The target was a DUF2384 domain-containing protein from Xanthomonadales.

Target sequence: MNAILNHDYATQFLEDLREPGAAYFSPSAFSSILHISAQRLAELAKVHRTTTTRSPDAEKLQDFLRGAATILAIAVELSGGDRQRAVFWFRNVPLLELDGRTAEQLVADGAAEGVRDYLINLSAGATG

Starting nanobody, numbered sequentially along the chain: EVQLVESGGGLVQAGGSLRLSCAASGSLSGALQVGWYRQAPGKQRVVVASIKNSGSIAYSNSVKGRFTISRDNAKNTVYLQMNSLKPEDTAVYYCWLQDPSLEIYWGQGTQVTVSS

In silico complex, binder last:
């Protein structure tokens, strides 16, 4: 990672998304920060709509949440801690090199690594 | 804090060409990327072309081979050369810039109308 990433913003962001007292991410915290319904979150994670409440630690749901958290944490660092700007980018900004898909769509399709590489390359060009 | 002003739009016949310009108030070299979006009537705004700070260029499939993005750092200006224009290219074209904090700045847009 180059020097423009500040782990303090990412660390606090990720902690705020964790289920209190648990090692897994809170689906309700994700719904809140993304401003989406539990049903929409389930659609993105490709799980049944009741999974977010009945089985919040389900591995398929957590796979999506981890991918999203990773990408959002990088975006939060780049934005200087502005979570709303990071979320706006995640949900709305098409990534031309990735077929014009948003980061949200790509993470939902299992392509979080490609989005991470995109962000690293984008930010590395700014430094040098 | 960056202001972007587009120009060069207009009415043109199918098969024709236009060159769009975008003058930036700040340095382009400080941006992560600069580029062009377009918004056709009743449609969502879609990205057309971008230049990254690294120099890497990308185009949407609908314009590859017909449009060329470039920049002139001395003039702080981004260009979009549009050749072989089609009626489906009719849209408001917006210059945009993404700064290192992911903030996006937009111009006011310039209308391009391609008549059949």
């Amino acid at each position: 990672m180059n020097a423009i990433l500040n782990h303090d913003y990412a660390t606090q962001f990720l902690e705020d998304l964790r289920e209190p007292g648990a090692a897994y991410f809170s689906p309700s915290a994700f719904s809140s920060i993304l401003h989406i319904s539990a049903q929409r979150l389930a659609e993105l994670a490709k799980v049944h709509r009741t999974t977010t409440t009945r089985s919040p630690d389900a591995e398929k749901l957590q796979d999506f949440l981890r991918g999203a958290a990773t990408i959002l944490a990088i975006a939060v660092e780049l934005s200087g801690g502005d979570r709303q700007r990071a979320v706006f980018w995640f949900r709305n900004v098409p990534l031309l090199e990735l077929d014009g898909r948003t980061a949200e769509q790509l993470v939902a399709d299992g392509a979080a690594e490609g989005v991470r590489d995109y962000l690293i390359n984008l930010s590395a060009g700014a430094t040098g | 804090e960056v202001q972007l002003v587009e120009s060069g739009g207009g009415l043109v016949q199918a098969g024709g060409s236009l060159r769009l310009s975008c003058a930036a108030s700040g340095s382009l070299s400080g941006a992560l990327q600069v580029g062009w979006y377009r918004q056709a009537p009743g449609k969502q705004r879609v990205v057309v072309a971008s230049i990254k700070n690294s120099g890497s260029i990308a185009y949407s499939n609908s314009v590859k081979g017909r449009f060329t993005i470039s920049r002139d750092n001395a003039k702080n200006t981004v260009y979009l050369q549009m050749n072989s224009l089609k009626p489906e290219d009719t849209a408001v074209y917006y210059c945009w810039l993404q700064d290192p904090s992911l903030e996006i700045y937009w111009g006011q847009g310039t209308q391009v109308t391609v008549s059949s």

Structures and outcomes alike were computed rather than measured, with each effect judged by comparing predicted interfaces.

## Mutant 1: positions 52, 54 and 101

Swapping binder Lys52 to Arg, Ser54 to Asn and Ser101 to Arg made predicted affinity fall sharply. In the starting design, Lys52 in CDR2 formed a salt bridge with target Glu97 and lay against Tyr118 and Leu122. Ser101 in CDR3 touched target Ser79 and hydrogen-bonded to Arg85, while Ser54 had no steady partner. The mutant could not be placed reliably on the target, so no single swap could be blamed.

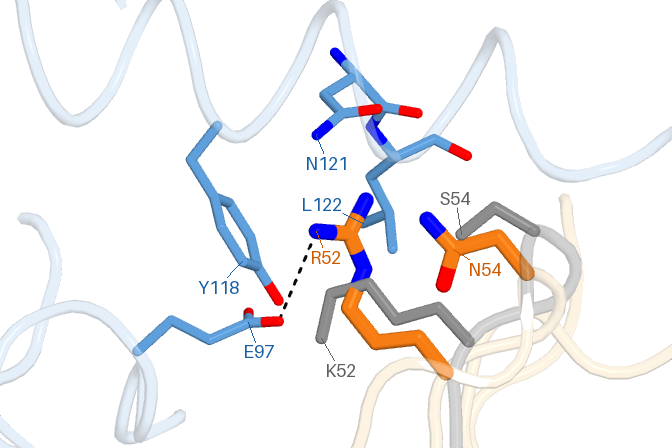
Lys52 to Arg and Ser54 to Asn with target Glu97, Tyr118, Asn121 and Leu122, showing old side chains in gray, new ones in orange and target residues in blue. These views use one predicted model apiece and draw its polar contacts as dashes; the text goes by what most predictions agree on, which may be fewer bonds.

## Mutant 2: positions 50, 59 and 102

With Ser50 changed to Tyr, Tyr59 to His and Leu102 to Phe, the binder ranked far lower. Leu102 had nestled among target Ala75, Leu78 and Trp89, whereas Ser50 and Tyr59 only grazed target Leu96. The new rings at 50 and 102 may have been too bulky, but no dependable complex emerged to show this.

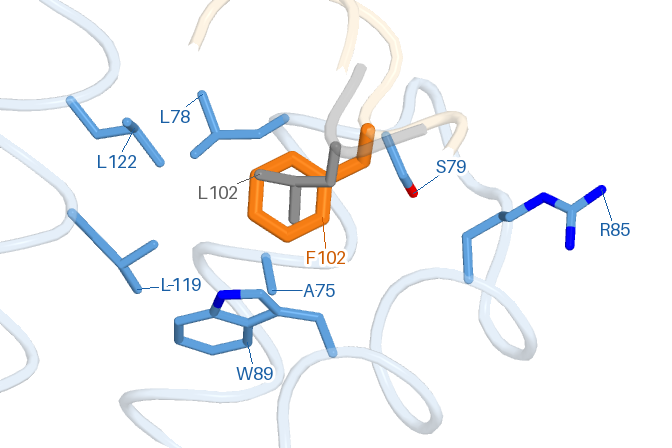
Leu102 to Phe among target Ala75, Leu78, Arg85 and Trp89.

## Mutant 3: positions 32, 58 and 59

The modelled interface deteriorated badly when binder Leu32 went to Gly, Ala58 to Ser and Tyr59 to Trp. Leu32 in CDR1 had covered target Leu122 and Ala126, and Ala58 had rested against target Leu96 and Glu97. Removing one nonpolar side chain and making another polar plausibly weakened both patches, although the mutant's placement was too uncertain to tell.

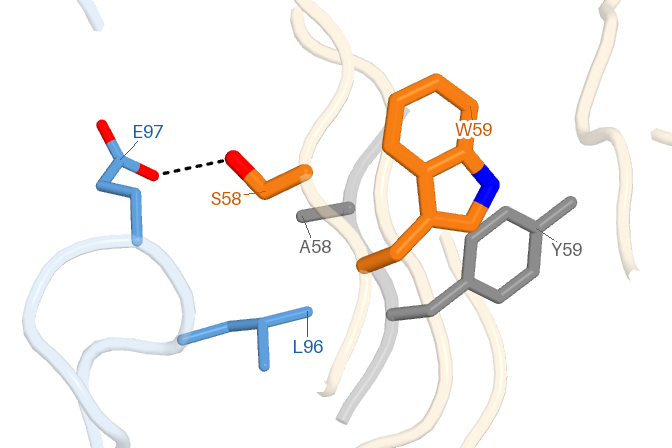
Ala58 to Ser and Tyr59 to Trp beside target Leu96 and Glu97.

## Mutant 4: positions 32 and 50

Two binder swaps, Leu32 to Ile and Ser50 to Trp, lowered predicted affinity steeply. No clear binding mode was found. Isoleucine branches closer to the backbone and might have fitted target Leu122 less well, or tryptophan might have crowded the target's Leu96 and Glu97, which serine had only brushed.

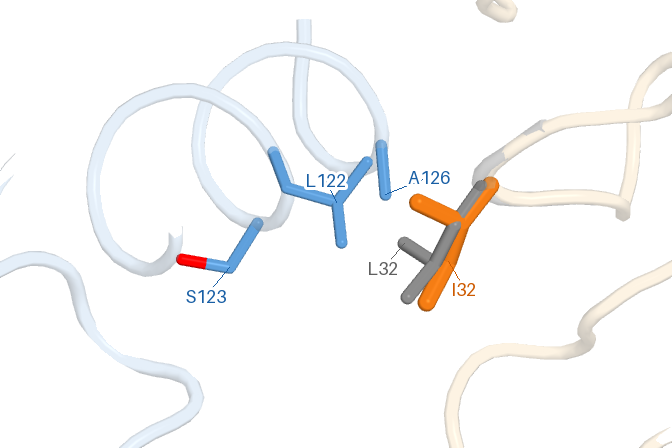
Leu32 to Ile, laid onto the earlier design's pose, near target Leu122, Ser123 and Ala126.

## Mutant 5: position 33

Changing binder Gln33 to Leu raised predicted affinity, and this mutant became the running best. Glutamine had hydrogen-bonded to target Tyr118 and touched Leu122. Leucine kept only the Leu122 contact, suggesting that a nonpolar partner suited this helix face more than the hydrogen bond did. Elsewhere, binder Lys52 gained a hydrogen bond to target Asn121, and the backbone of Ser101 gained one to target Arg85, while Ile104 lost touch with target Val93.

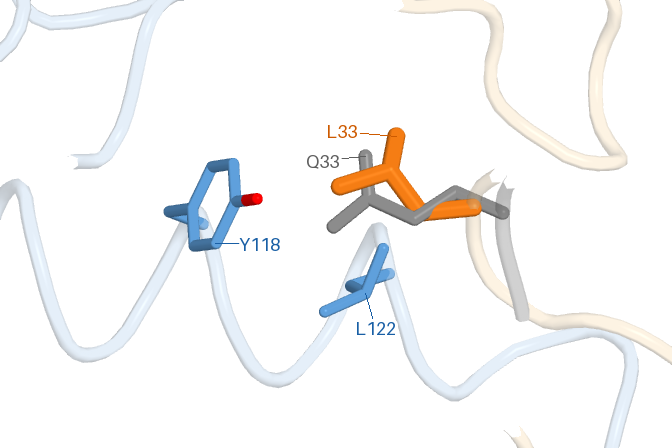
Gln33 to Leu beside target Tyr118 and Leu122.

## Mutant 6: positions 54, 101 and 103

Swapping binder Ser54 to Asn, Ser101 to Arg and Glu103 to Gln left the ranking about level, and the swaps were not kept. Asn54 skimmed target Gly125. Arg101 kept the backbone hydrogen bond to target Arg85 and traded serine's other bond for one to the backbone of target Ser79. Gln103 replaced a salt bridge to Arg85 with a hydrogen bond. Together, these exchanges brought no evident gain.

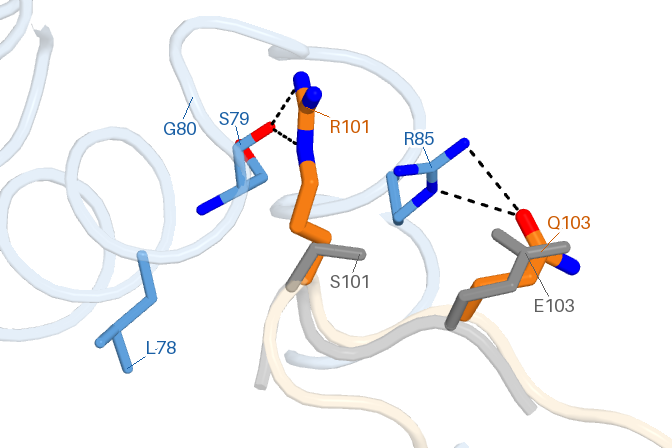
Ser101 to Arg and Glu103 to Gln near target Ser79 and Arg85.

## Mutant 7: positions 32 and 101

A binder carrying Leu32 to Phe and Ser101 to Asp ranked far below the running best. Aspartate might seem a natural partner for target Arg85, to which Ser101 had hydrogen-bonded, but the mutant had no trustworthy position on the target. The cost could have come from desolvating that charge, from fitting a rigid ring against target Leu122 and Ala126, or from both.

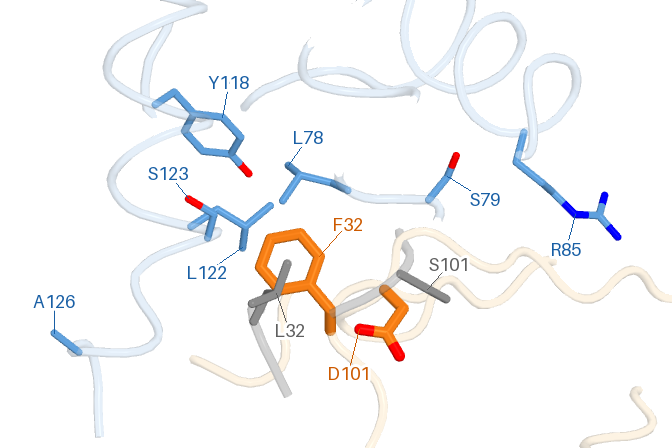
Ser101 to Asp and Leu32 to Phe with target Ser79, Arg85, Leu122 and Ala126.

## Mutant 8: positions 52, 54 and 56

When binder Lys52 went to Arg, Ser54 to Asn and Ser56 to Lys, predicted affinity rose strongly, and all three swaps joined the running best. Like lysine, Arg52 formed a salt bridge with target Glu97, hydrogen-bonded to Asn121 and lay against Leu122. Asn54 only brushed target Ala126 and Thr127.

The clearest change was at 56, where serine had hardly reached target Glu97 and lysine now lay along it and formed a salt bridge. Additional positive charge around this glutamate was a likely source of the gain, though no swap was tested alone.

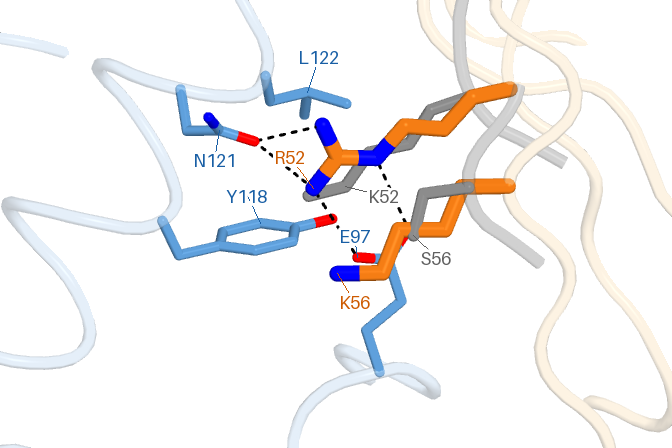
Lys52 to Arg and Ser56 to Lys with target Glu97, Asn121 and Leu122.

## Mutant 9: positions 52, 53 and 101

The binder ranked lower after swapping Arg52 to Gln, Asn53 to Arg and Ser101 to Asn. Gln52 reduced the salt bridge with target Glu97 to a hydrogen bond and lost the bond to Asn121. Arg53 reached the backbone of target Ser123, while Asn101 held target Arg85 only through its own backbone.

Binder Trp96 and Ile104 gained contacts with target Val93 and Phe88, respectively, but Leu33 left target Leu122 and Ala58 left target Glu97. Losing the charge at 52 was one plausible cause.

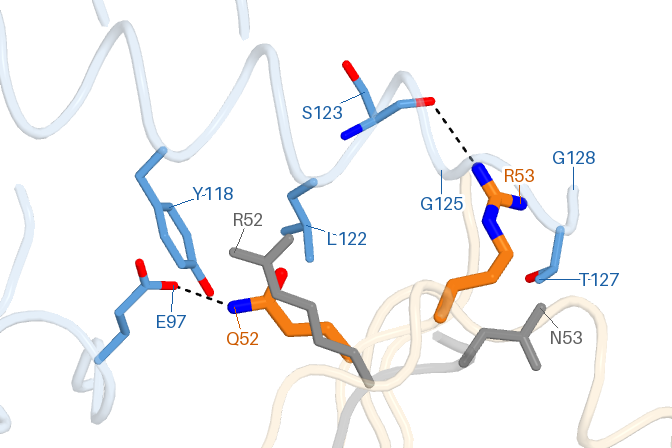
Arg52 to Gln and Asn53 to Arg with target Glu97, Leu122 and Ser123.

## Mutant 10: position 103

On its own, binder Glu103 to Gln left predicted affinity essentially unchanged, so the running best stood. Glutamine still lay against target Arg85, with a hydrogen bond in place of the salt bridge. A neutral polar partner apparently served this arginine about as well as a charged one.

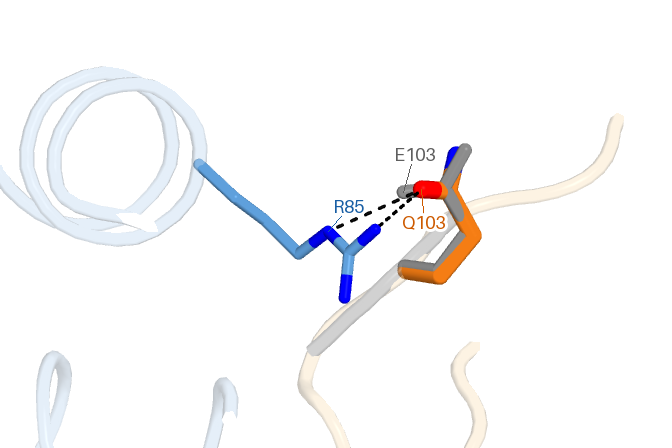
Glu103 to Gln beside target Arg85.

## Mutant 11: positions 103 and 104

Pairing binder Glu103 to Gln with Ile104 to Gln improved the modelled interface and gave a new running best. Gln103 again hydrogen-bonded to target Arg85, and Gln104 touched target Val93, as isoleucine had in the preceding running best. Binder Gln98 also gained a hydrogen bond to target Trp89. Because the swap at 103 had been neutral alone, the gain pointed to Gln104, at least alongside Gln103, perhaps through a small adjustment of CDR3.

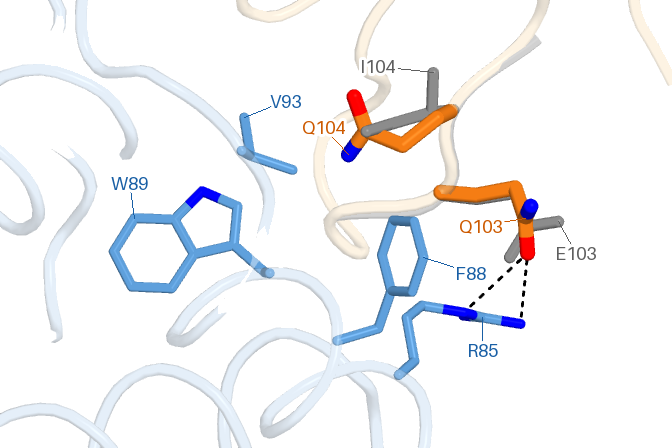
Glu103 to Gln and Ile104 to Gln with target Arg85, Phe88, Trp89 and Val93.

## Mutant 12: positions 59, 101 and 102

Predicted affinity fell a long way with binder Tyr59 changed to Arg, Ser101 to Trp and Leu102 to Phe. Phe102 kept leucine's contacts with target Ala75, Leu78, Arg85 and Trp89 and added Leu119. Trp101 bonded to target Arg85 through its backbone, and Arg59 remained marginal.

However, the binder shifted, separating Leu32 from target Ala126, Leu33 from target Leu122 and Gln98 from target Trp89. The larger CDR3 side chains may have made room for themselves at the expense of the wider fit.

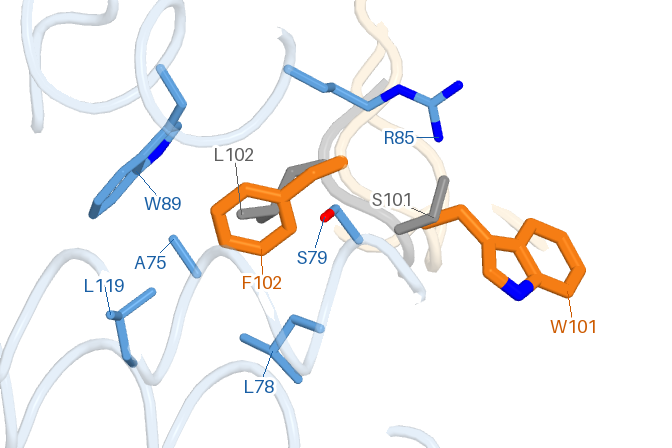
Leu102 to Phe and Ser101 to Trp among target Leu78, Arg85, Trp89 and Leu119.

## Mutant 13: position 58

The single swap of binder Ala58 to Leu caused a large deterioration of the modelled interface. Leucine met the same target residues, Leu96 and Glu97, yet binder Gln98 lost its bond to target Trp89 and Leu102 lost contact with target Arg85. These losses in another loop suggested that extra bulk at 58 disturbed how the nanobody sat.

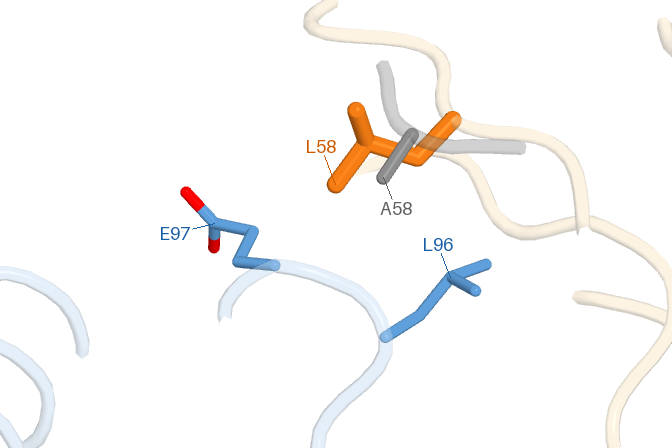
Ala58 to Leu against target Leu96 and Glu97.

## Mutant 14: positions 58, 59 and 102

Changing binder Ala58 to Arg, Tyr59 to Lys and Leu102 to Ile sent the design far down the ranking. Despite more positive charge near target Glu97, no reliable complex was predicted. Arginine may have been too large for position 58, and isoleucine may have fitted poorly against target Leu78 and Trp89, but their effects could not be separated.

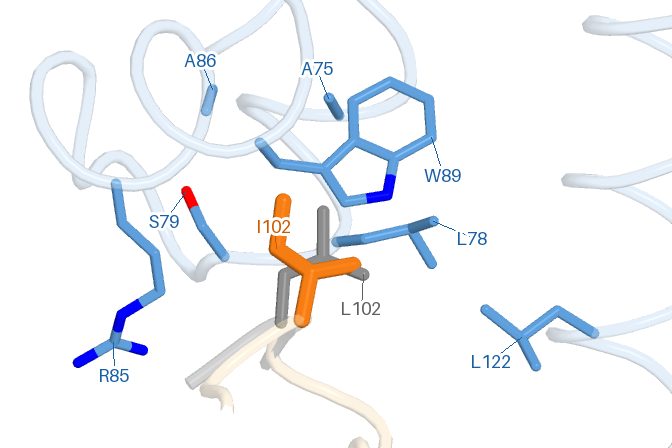
Leu102 to Ile among target Ala75, Leu78, Arg85 and Trp89.

## Mutant 15: positions 33 and 59

Binder Leu33 to Tyr, combined with Tyr59 to Trp, brought a steep fall in predicted affinity. Tyr33 still touched target Leu122 and added hydrogen bonds to Glu97 and Tyr118, while Trp59 only grazed target Leu96. Meanwhile, binder Ala58, Gln98 and Gln104 lost their respective contacts with target Glu97, Trp89 and Val93. The new local bonds apparently did not repay the disruption elsewhere.

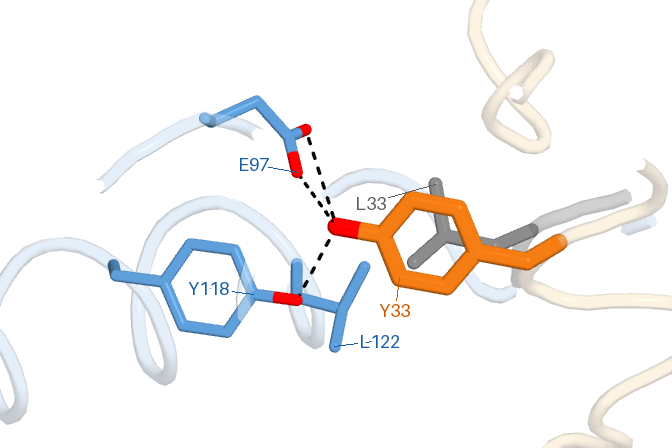
Leu33 to Tyr with target Glu97, Tyr118 and Leu122.

## Mutant 16: positions 33 and 52

With Leu33 swapped to Ile and Arg52 to Lys, the binder ranked much lower. Ile33 lost target Leu122 and scarcely reached Tyr118. Lys52 kept the salt bridge to target Glu97 and lay against Tyr118 and Leu122, but lacked the bond to Asn121. Binder Asn53 gained contact with target Gly125, while Gln98 and Gln104 parted from target Trp89 and Val93. Since both swaps preserved chemical class, side-chain shape probably mattered.

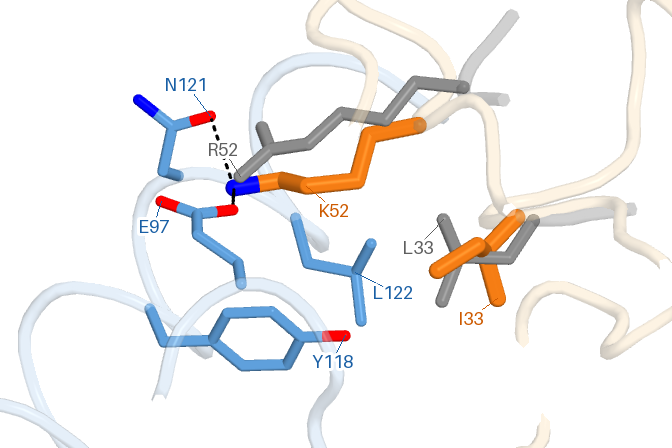
Arg52 to Lys and Leu33 to Ile with target Glu97, Tyr118, Asn121 and Leu122.

## Mutant 17: position 33

The modelled interface deteriorated when binder Leu33 went to Asn. Asparagine hydrogen-bonded to target Tyr118 but gave up Leu122. Binder Arg52 drew against target Glu97 and Asn53 bonded to the backbone of target Leu122, whereas Leu32 lost target Ala126 and Gln98 lost target Trp89. As with glutamine and tyrosine, a bond to Tyr118 seemed a poor substitute for leucine's nonpolar fit.

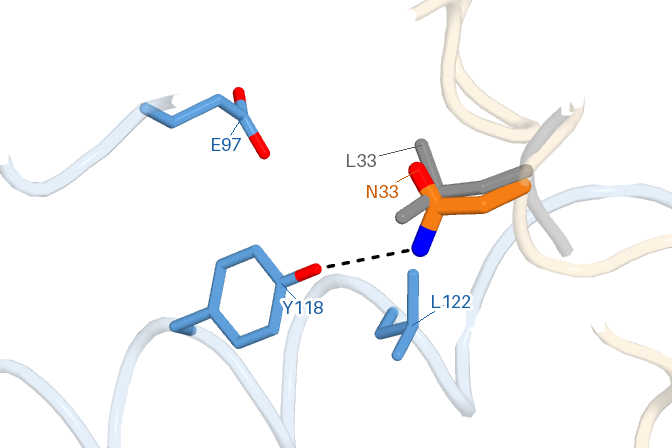
Leu33 to Asn near target Glu97, Tyr118 and Leu122.

## The resulting design and the target's preferences

The best design overall was mutant 11, which ranked far above the starting nanobody. It carried Gln33 to Leu, Lys52 to Arg, Ser54 to Asn, Ser56 to Lys, Glu103 to Gln and Ile104 to Gln.

Final sequence: EVQLVESGGGLVQAGGSLRLSCAASGSLSGALLVGWYRQAPGKQRVVVASIRNNGKIAYSNSVKGRFTISRDNAKNTVYLQMNSLKPEDTAVYYCWLQDPSLQQYWGQGTQVTVSS

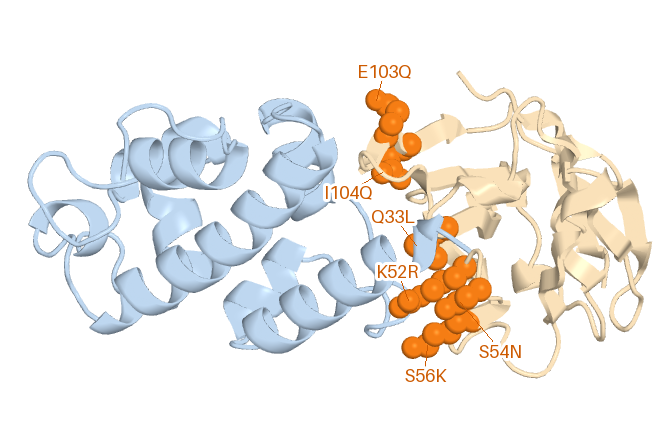
The whole final complex, with the target in pale blue, the binder in pale orange and side chains that differ from the start as orange spheres.

The predictions favored leucines at binder positions 32 and 33 against the target helix bearing Leu122, and another at 102 among target Ala75, Leu78 and Trp89. The evidence was firmest at 33, since 32 and 102 changed only alongside other positions. Around target Glu97, they favored long, positive side chains at binder 52 and 56, with a small alanine at 58. Binder framework residues Tyr37 and Val47 rested on target Pro94 and were never varied.

In CDR3, neutral polar side chains sufficed around Leu102: Ser101 and Gln103 for target Arg85, Gln104 beside target Val93, and Gln98 for target Trp89. The predictions argued against bulk at 58, polar replacements for Leu33 and, less certainly, aromatic rings at 101 and 102. Above all, they favored keeping all three binding loops seated together over adding a local contact at the expense of others.